# A nanobody against ribosomal protein bL25

The target was large ribosomal subunit protein bL25 from Myxococcota.

Target sequence: METTTLQAEVRVTRGKGPARRLRAEGKIPGVFYGPGLPPTSLTLSPKEVTQALRSERGRNVVFKLSLDGKEELAMVKDLSTDPVTQELLHIDLYRIREDQVLEVHVPLRAQGKAAGVVQGGLLNITRRTLPIRTTPANIPVSIEVDVTHLELKDTLSVEDVEFPEGVECLLRPKLTLAIVLEPRKATAAEEEAEAEAAAAAAPGAAATEGEAAPAADADKAPS

Starting nanobody, numbered sequentially along its chain: QVQLQESGGGLVQPGGSLRLSCAASGLDLDDYVLGWFRQAPGKEREFVAMIVWIYGSTDYADSVKGRFTISRDNGKNTVYLQMDSLKPEDTAVYYCAAAPLGEDTEFDDENIASWGQGTQVTVSS

Predicted complex (target, then binder):
């Protein structure tokens, strides 16, 4: 199992002393908790935390948390950042076990170019992350899905995704993850058909502006 | 609640050593910070040392750093205070104390959940 070491100090204050004021200088507070553990306040380096979170795993990184010489496995439960400066203000770490079943969100990544996109469509990903259930060792960096077979108007559902061994998706199997949208210009083809019909019949009867398709220079007003 | 019983107090000469013990019972100590306070005659009770049971993290009052050592024995549920290089100023009643470990834990008089009865330490020539 891949881990990143993170140094932390257990923080217990004494209400009158400045005993821990050095922690406030360039350090951030955090909390460490989990089943069977009391919540414990920590002091951590924001540089170390930020660097670890820039890994390919992002927030799904597994920490080997060093607490005054003792090591525990942890993952990020929550982060607080300053909305203006984007500085890390606080981190919640949750204790995990190697054999623990976890629920995490992992990125969904499309592989290949959809057939419908080749035809001028637009691939619309409706969910960028998937909630999964797995163990810490089996957490993937991302879920890859082949979209090459998707034609215009085709959808990709959860049931169409091949999940790695030991990974269970928590979404309903029929939930749509991606769709290939028709290009906006398909409406222009409909307008050409209407102009052709109008040229063959009385103009302006029904939606007939499409009869001018072969003469795309037809001056049919933009509708 | 944690129940606390101190022992090991006594009379000692300046420069001498003494070891206090605090037996804890009745609870899972991993949920607690344990430590020592002292109260000299005519003074307020003051913090001496603490230990976070589950991790073994320690802290000390500035007046005792380098002279006193707090430790624990998991098998006996006991906290120790080894006091070396004792001075007359260390004369006080020493109390064992326990506070729940949690977010924003403060180890001070108002947050102590359990106190021991106290043991007298006297340093005199």
């Amino acid at each position: 199992m891949e881990t990143t070491t993170l140094q932390a100090e257990v923080r217990v204050t004494r209400g009158k002393g400045p005993a821990r004021r050095l922690r406030a200088e360039g350090k951030i507070p955090g909390v460490f908790y989990g089943p069977g553990l009391p919540p414990t306040s920590l002091t951590l380096s924001p540089k170390e935390v930020t660097q670890a979170l820039r890994s390919e795993r992002g927030r799904n990184v597994v920490f080997k948390l060093s607490l005054d010489g003792k090591e525990e496995l942890a993952m990020v439960k929550d982060l607080s950042t300053d909305p203006v400066t984007q500085e890390l203000l606080h981190i919640d770490l949750y204790r995990i076990r190697e054999d623990q079943v976890l629920e995490v969100h992992v990125p969904l990544r499309a592989q290949g170019k959809a057939a419908g996109v080749v035809q001028g469509g637009l691939l619309n990903i409706t969910r960028r992350t998937l909630p999964i259930r797995t163990t810490p060792a089996n957490i993937p960096v991302s879920i890859e899905v082949d979209v090459t077979h998707l034609e215009l108007k085709d959808t990709l559902s959860v049931e169409d995704v091949e999940f790695p061994e030991g990974v269970e998706c928590l979404l309903r199997p029929k939930l749509t993850l991606a769709i290939v949208l028709e290009p906006r210009k398909a409406t222009a083809a409909e307008e050409e058909a209407e102009a052709e019909a109008a040229a063959a019949a009385a103009p302006g009867a029904a939606a007939t502006e499409g009869e001018a398709a072969p003469a795309a220079d037809a001056d049919k007003a933009p509708s | 609640q944690v129940q606390l019983q101190e022992s090991g107090g006594g009379l000692v000469q300046p420069g001498g050593s003494l070891r206090l013990s605090c037996a804890a019972s009745g609870l899972d100590l991993d949920d607690y910070v344990l430590g020592w306070f002292r109260q000299a005659p005519g003074k307020e009770r003051e913090f001496v040392a603490m230990i976070v049971w589950i991790y073994g993290s320690t802290d000390y009052a500035d007046s005792v750093k380098g002279r006193f050592t707090i430790s624990r024995d998991n098998g006996k549920n006991t906290v120790y205070l080894q006091m070396d290089s004792l001075k007359p100023e260390d004369t006080a009643v020493y109390y064992c104390a326990a506070a729940p470990l949690g977010e924003d834990t403060e180890f001070d008089d108002e947050n102590i959940a359990s106190w021991g009865q106290g043991t007298q330490v006297t340093v005199s020539s």

All structures and binding effects described here were computed rather than measured.

## CDR3 and the edge of CDR2

With the nanobody mutations E103I and E106D in place, the target was predicted to be engaged better than by the starting design. In CDR3, E103 had rested against target V31; isoleucine kept that contact, added target P39 and hydrogen-bonded through its backbone to target S41. E106 had only grazed target T13, whereas the shorter aspartate hydrogen-bonded to it and to the backbone of target G15. Binder Y55 lost contact with target T40. Either the nonpolar packing or the new bonds could explain the gain, and both mutations were carried forward in the current lead.

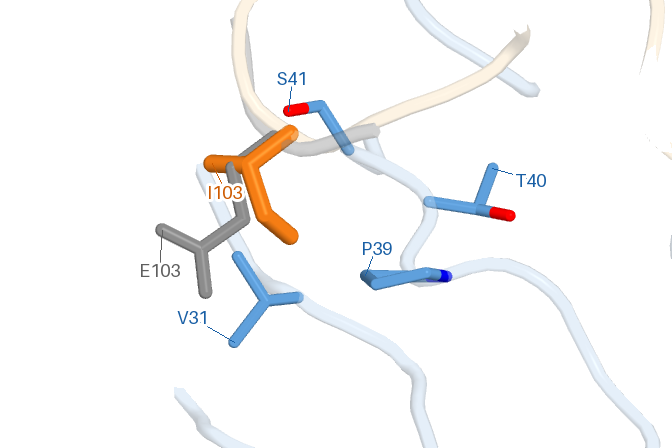
E103I, with the old side chain in gray, the new in orange, and target V31, P39, T40 and S41 in blue. In every panel, a dashed line is a polar contact in that particular model; the text follows the consensus of the predictions, so the two can differ.

S57G in CDR2, combined with G102S in CDR3, greatly weakened predicted affinity. S57 had hydrogen-bonded to target D68, and G102 had skimmed target P39, T40 and S41. No reliable binding geometry emerged, so a lost hydroxyl and a crowded loop remained only possible causes.

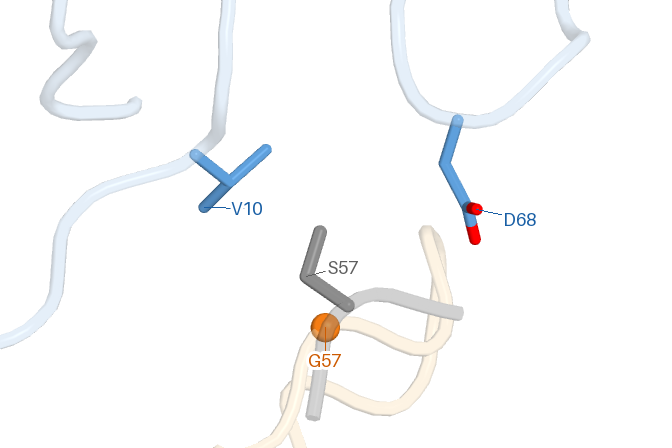
S57G beside target V10 and D68.

The CDR3 pair L101I and T105I seemed to diminish modelled affinity sharply. L101 had lain against target P38, while T105 had touched target V12 and hydrogen-bonded through its backbone to target T13. The variant could not be placed with confidence, leaving the fate of those contacts unknown.

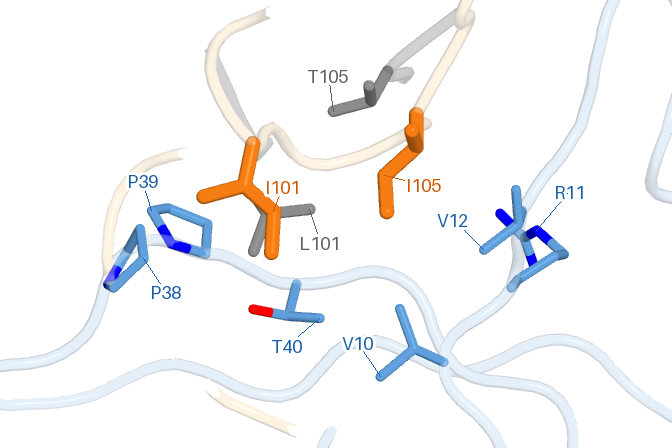
L101I and T105I near target V10, V12, P38 and T40.

With L101F and I103W, predicted binding was far poorer than for the current lead. F101 reached beyond target P38 to V10, V12 and T40. W103 retained the isoleucine's contacts, adding packing on target S41 and a backbone bond with target P39. These richer contacts did not explain the loss.

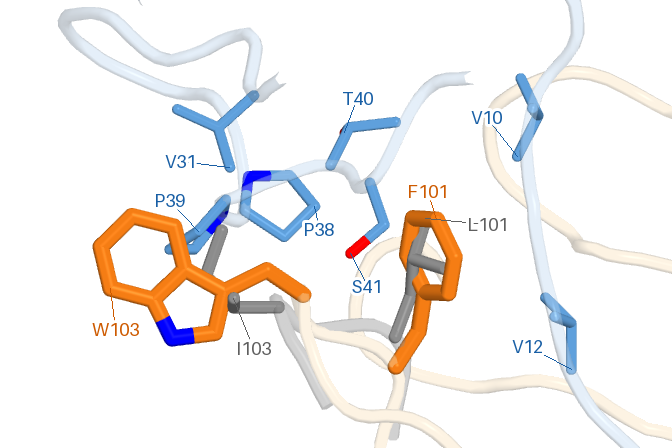
L101F and I103W among target V10, V12, V31, P38, P39 and S41.

Pairing S57Y with I103E weakened computed affinity severely. Tyrosine exchanged the serine's bond to target D68 for contact with target V10, and glutamate gave up the isoleucine's packing on target P39. Either loss might have mattered, as might placing a charge beside the nonpolar target V31.

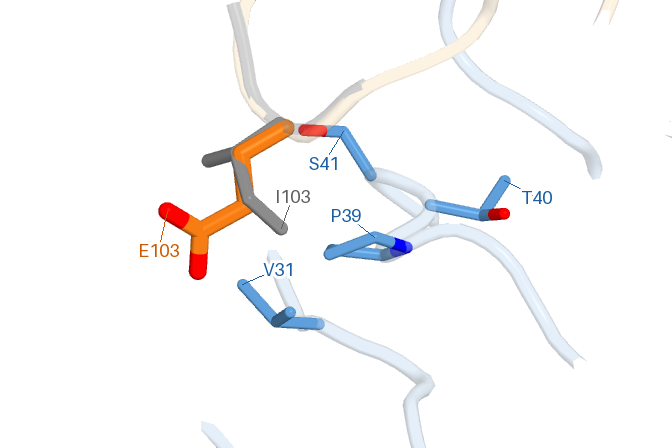
I103E facing target V31, P39, T40 and S41.

## The CDR2 tip and the CDR3 backbone

V33Y in CDR1 and Y55M in CDR2 appeared to cut predicted affinity steeply. V33 had scarcely reached target V12, while Y55 had nestled against target V10, L67 and K70. Flexible methionine may have been a poor substitute for a flat ring, but no dependable pose was available to show this.

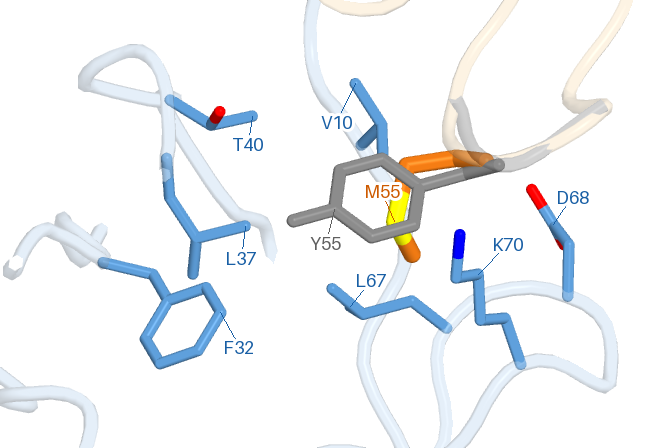
Y55M laid onto the earlier design's pose, near target V10, F32, L67 and K70.

Carrying Y55E and L101A, the nanobody was expected to engage the target far worse than the current lead. Its position on the target was uncertain. Chemically, the pair put a charge where a ring had met target V10 and L67, and trimmed away most of the side chain that had covered target P38.

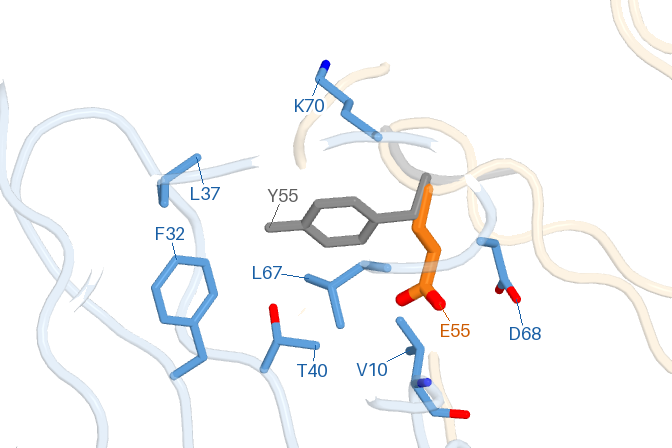
Y55E superimposed on the earlier design's pose, near target V10, F32, L67 and K70.

I54D in CDR2, together with T105M, lowered predicted affinity by a wide margin. Both original residues had made backbone hydrogen bonds, I54 to target K70 and T105 to target T13. Side chains can influence such bonds by shaping a loop, although the lack of a credible complex left that explanation untested.

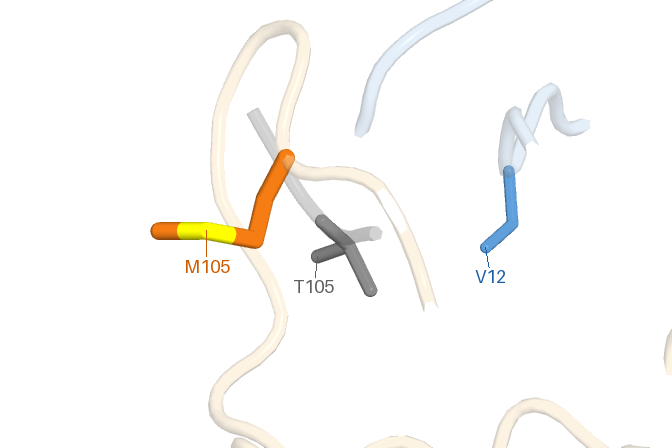
T105M next to target V12.

Y55F with I103E seemed to diminish computed affinity. Phenylalanine kept target V10 and L67 and gained F32 and T40, but lost K70. E103 preserved the isoleucine's contacts and added a backbone bond with target P39. The missing hydroxyl and the added charge were both plausible costs.

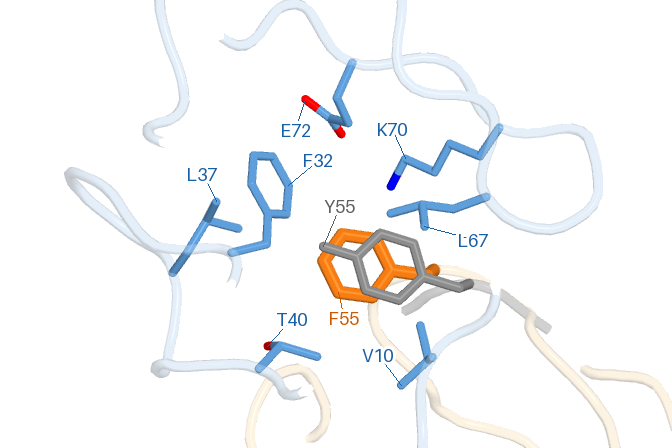
Y55F among target V10, F32, T40, L67 and K70.

With L101F and F107E in CDR3, modelled binding fell far below that of the current lead. L101 had covered target P38, and F107 had paired backbone to backbone with target T13. No trustworthy arrangement was found, so the effects of added bulk and added charge could not be separated.

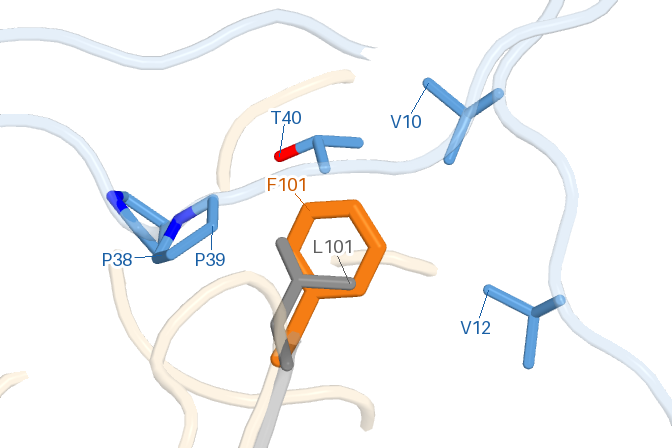
L101F overlaid on the earlier design's pose, near target V10, V12, P38 and T40.

Combining V33I and Y55F weakened predicted affinity. I33 made firmer contact with target V12 than valine had, and binder D104 gained a salt bridge to target R11. F55 added target F32, L37 and T40 but again lost K70, suggesting that extra nonpolar contact did not replace what tyrosine supplied.

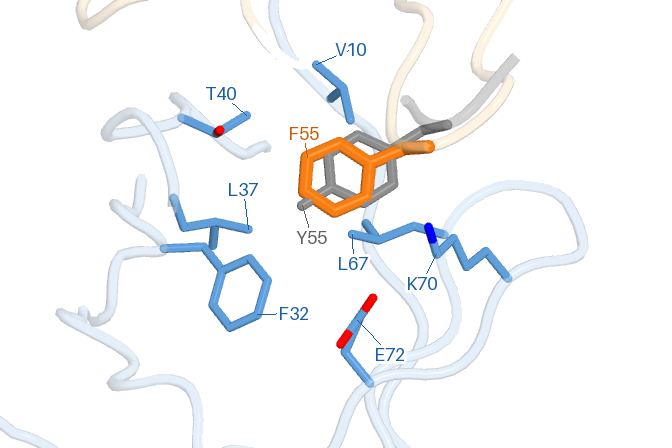
Y55F with target F32, L37, T40 and K70.

Y55F alongside T105I appeared to reduce modelled affinity. F55 made the same exchange of contacts, while I105 lost the threonine's backbone bonds to target T13 and only brushed target V12. Every Y55F variant had thus lost the target K70 contact and fallen behind, which hinted at a role for the hydroxyl, though the mutation was never tested alone.

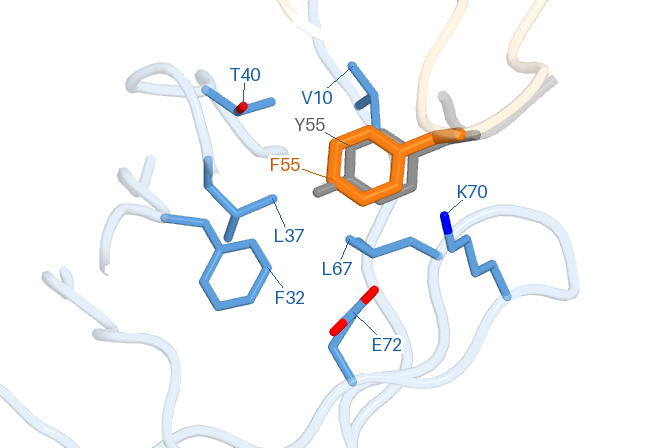
Y55F surrounded by target V10, L37, L67, K70 and E72.

## The rim around target P38 and D68

With L101V and D104K in CDR3, the target was predicted to be held far more weakly than by the current lead. Valine retained target P38 and added T40. D104 had lightly touched target S41, whereas lysine found no stable partner, and binder D106 lost its bond to the target G15 backbone. The charge reversal may have unsettled the loop near target R11, though the smaller valine could also have contributed.

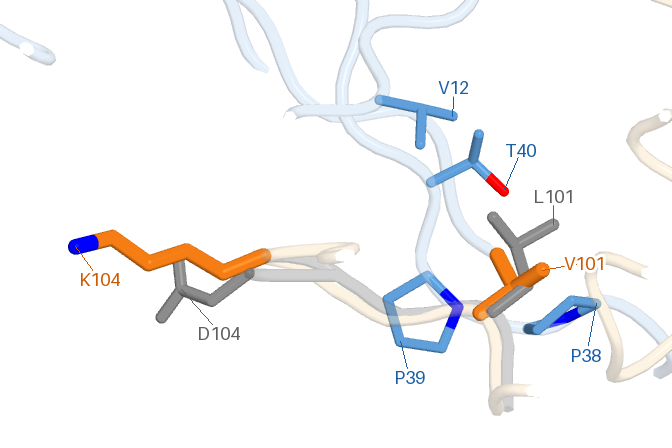
L101V and D104K with target V12, P38, P39 and T40.

S57T plus F107L greatly weakened computed affinity. Threonine kept the hydrogen bond to target D68 and added packing there and on target V10, while leucine preserved the backbone bond with target T13. The contacts offered no explanation for the decline.

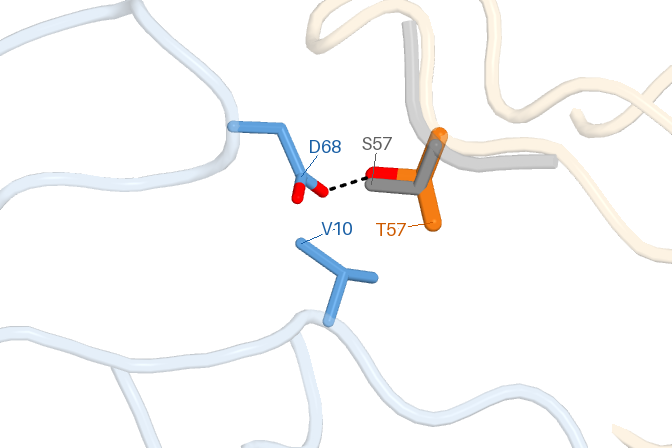
S57T beside target V10 and D68.

D31F in CDR1, together with S57K, seemed to enhance predicted affinity. D31 had hardly met target P38, whereas phenylalanine settled onto target L37 and P38, a nonpolar surface suited to a ring. Lysine traded the serine's bond to target D68 for a salt bridge with target E9 and a hydrogen bond to the target V10 backbone, lying against all three residues. Binder I54 and Y55 also gained contact with target P38 and T40, respectively. Neither mutation could be credited alone, and both joined the current lead.

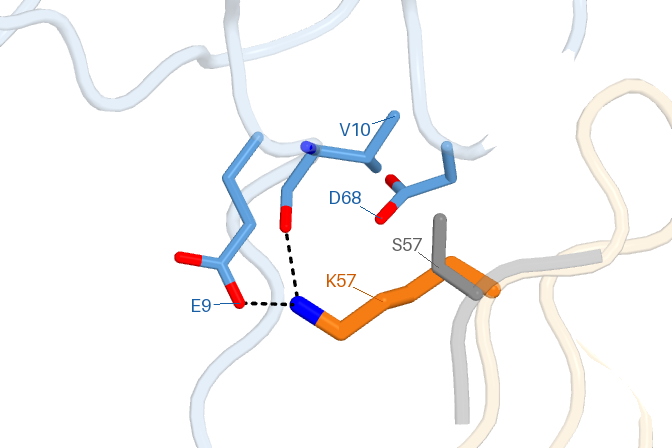
S57K with target E9, V10 and D68.

With G102Q and I103L in place, modelled binding was worse than for this updated lead. Glycine had skimmed target P39, T40 and S41, while glutamine grazed only P39. Leucine kept the isoleucine's contacts with target V31 and P39 and added T40. These small shifts did not account for the result, though the loop may have needed glycine's flexibility.

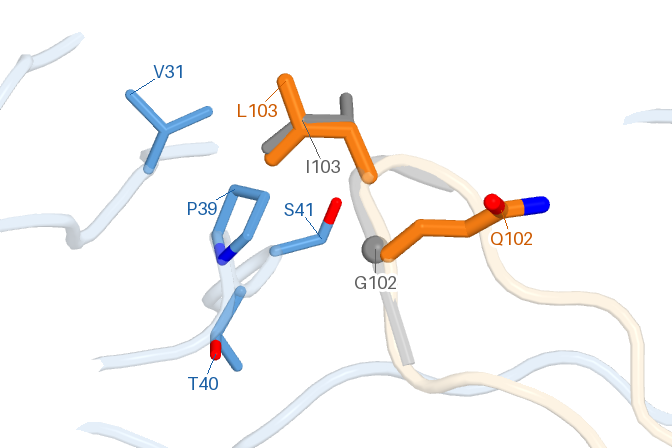
G102Q and I103L near target V31, P39, T40 and S41.

F31R with I103E weakened predicted affinity. Arginine made only glancing contact with target L37 and P38, where the ring had packed. Glutamate lost target P39 and made a backbone bond to target S41, as binder D104 lost its own. Binder D59 also stopped packing against target R14. Both mutations put charge against nonpolar surface, a likely mismatch.

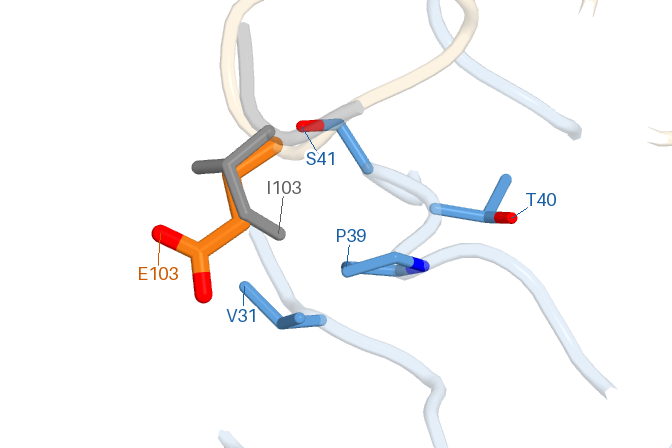
I103E alongside target V31, P39, T40 and S41.

## The interface as a whole

The best design carried D31F, S57K, E103I and E106D. It was predicted to bind far better than the starting nanobody, with moderate confidence in the modelled interface.

Final sequence: QVQLQESGGGLVQPGGSLRLSCAASGLDLDFYVLGWFRQAPGKEREFVAMIVWIYGKTDYADSVKGRFTISRDNGKNTVYLQMDSLKPEDTAVYYCAAAPLGIDTDFDDENIASWGQGTQVTVSS

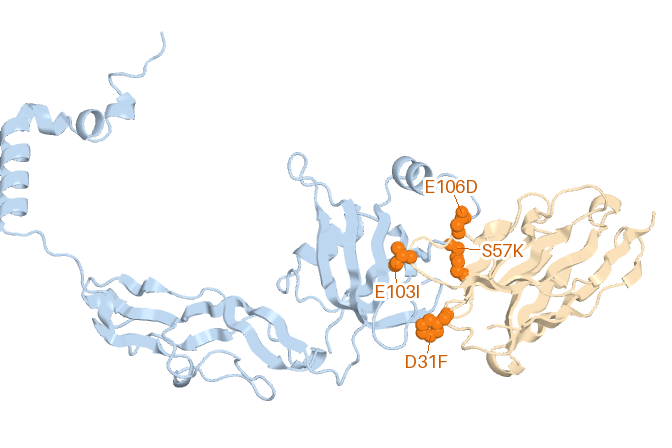
The final complex, with the target in pale blue, the nanobody in pale orange, and the D31F, S57K, E103I and E106D side chains as orange spheres.

The predictions favored nonpolar binder side chains on the target's nonpolar patches: F31 on L37 and P38, I54 and L101 on P38, and I103 on V31 and P39. They also favored tyrosine at binder position 55, spanning target V10, F32, T40, L67 and K70.

At the polar sites, they favored a long, positive K57 reaching target E9 and a short, acidic D106 bonding to the target loop from T13 to G15, flanked by backbone bonds from binder T105 and F107. Binder D59 and D104 supplied salt bridges to target R14 and R11, respectively.

The predictions disfavored variants that put charge at binder positions 31, 55 or 103, enlarged 101 and 103 to aromatics, or replaced Y55, L101, G102, T105 or F107. Because the mutations came in pairs, these single-position preferences remained inferences, and additional contacts alone were no guarantee of better predicted binding.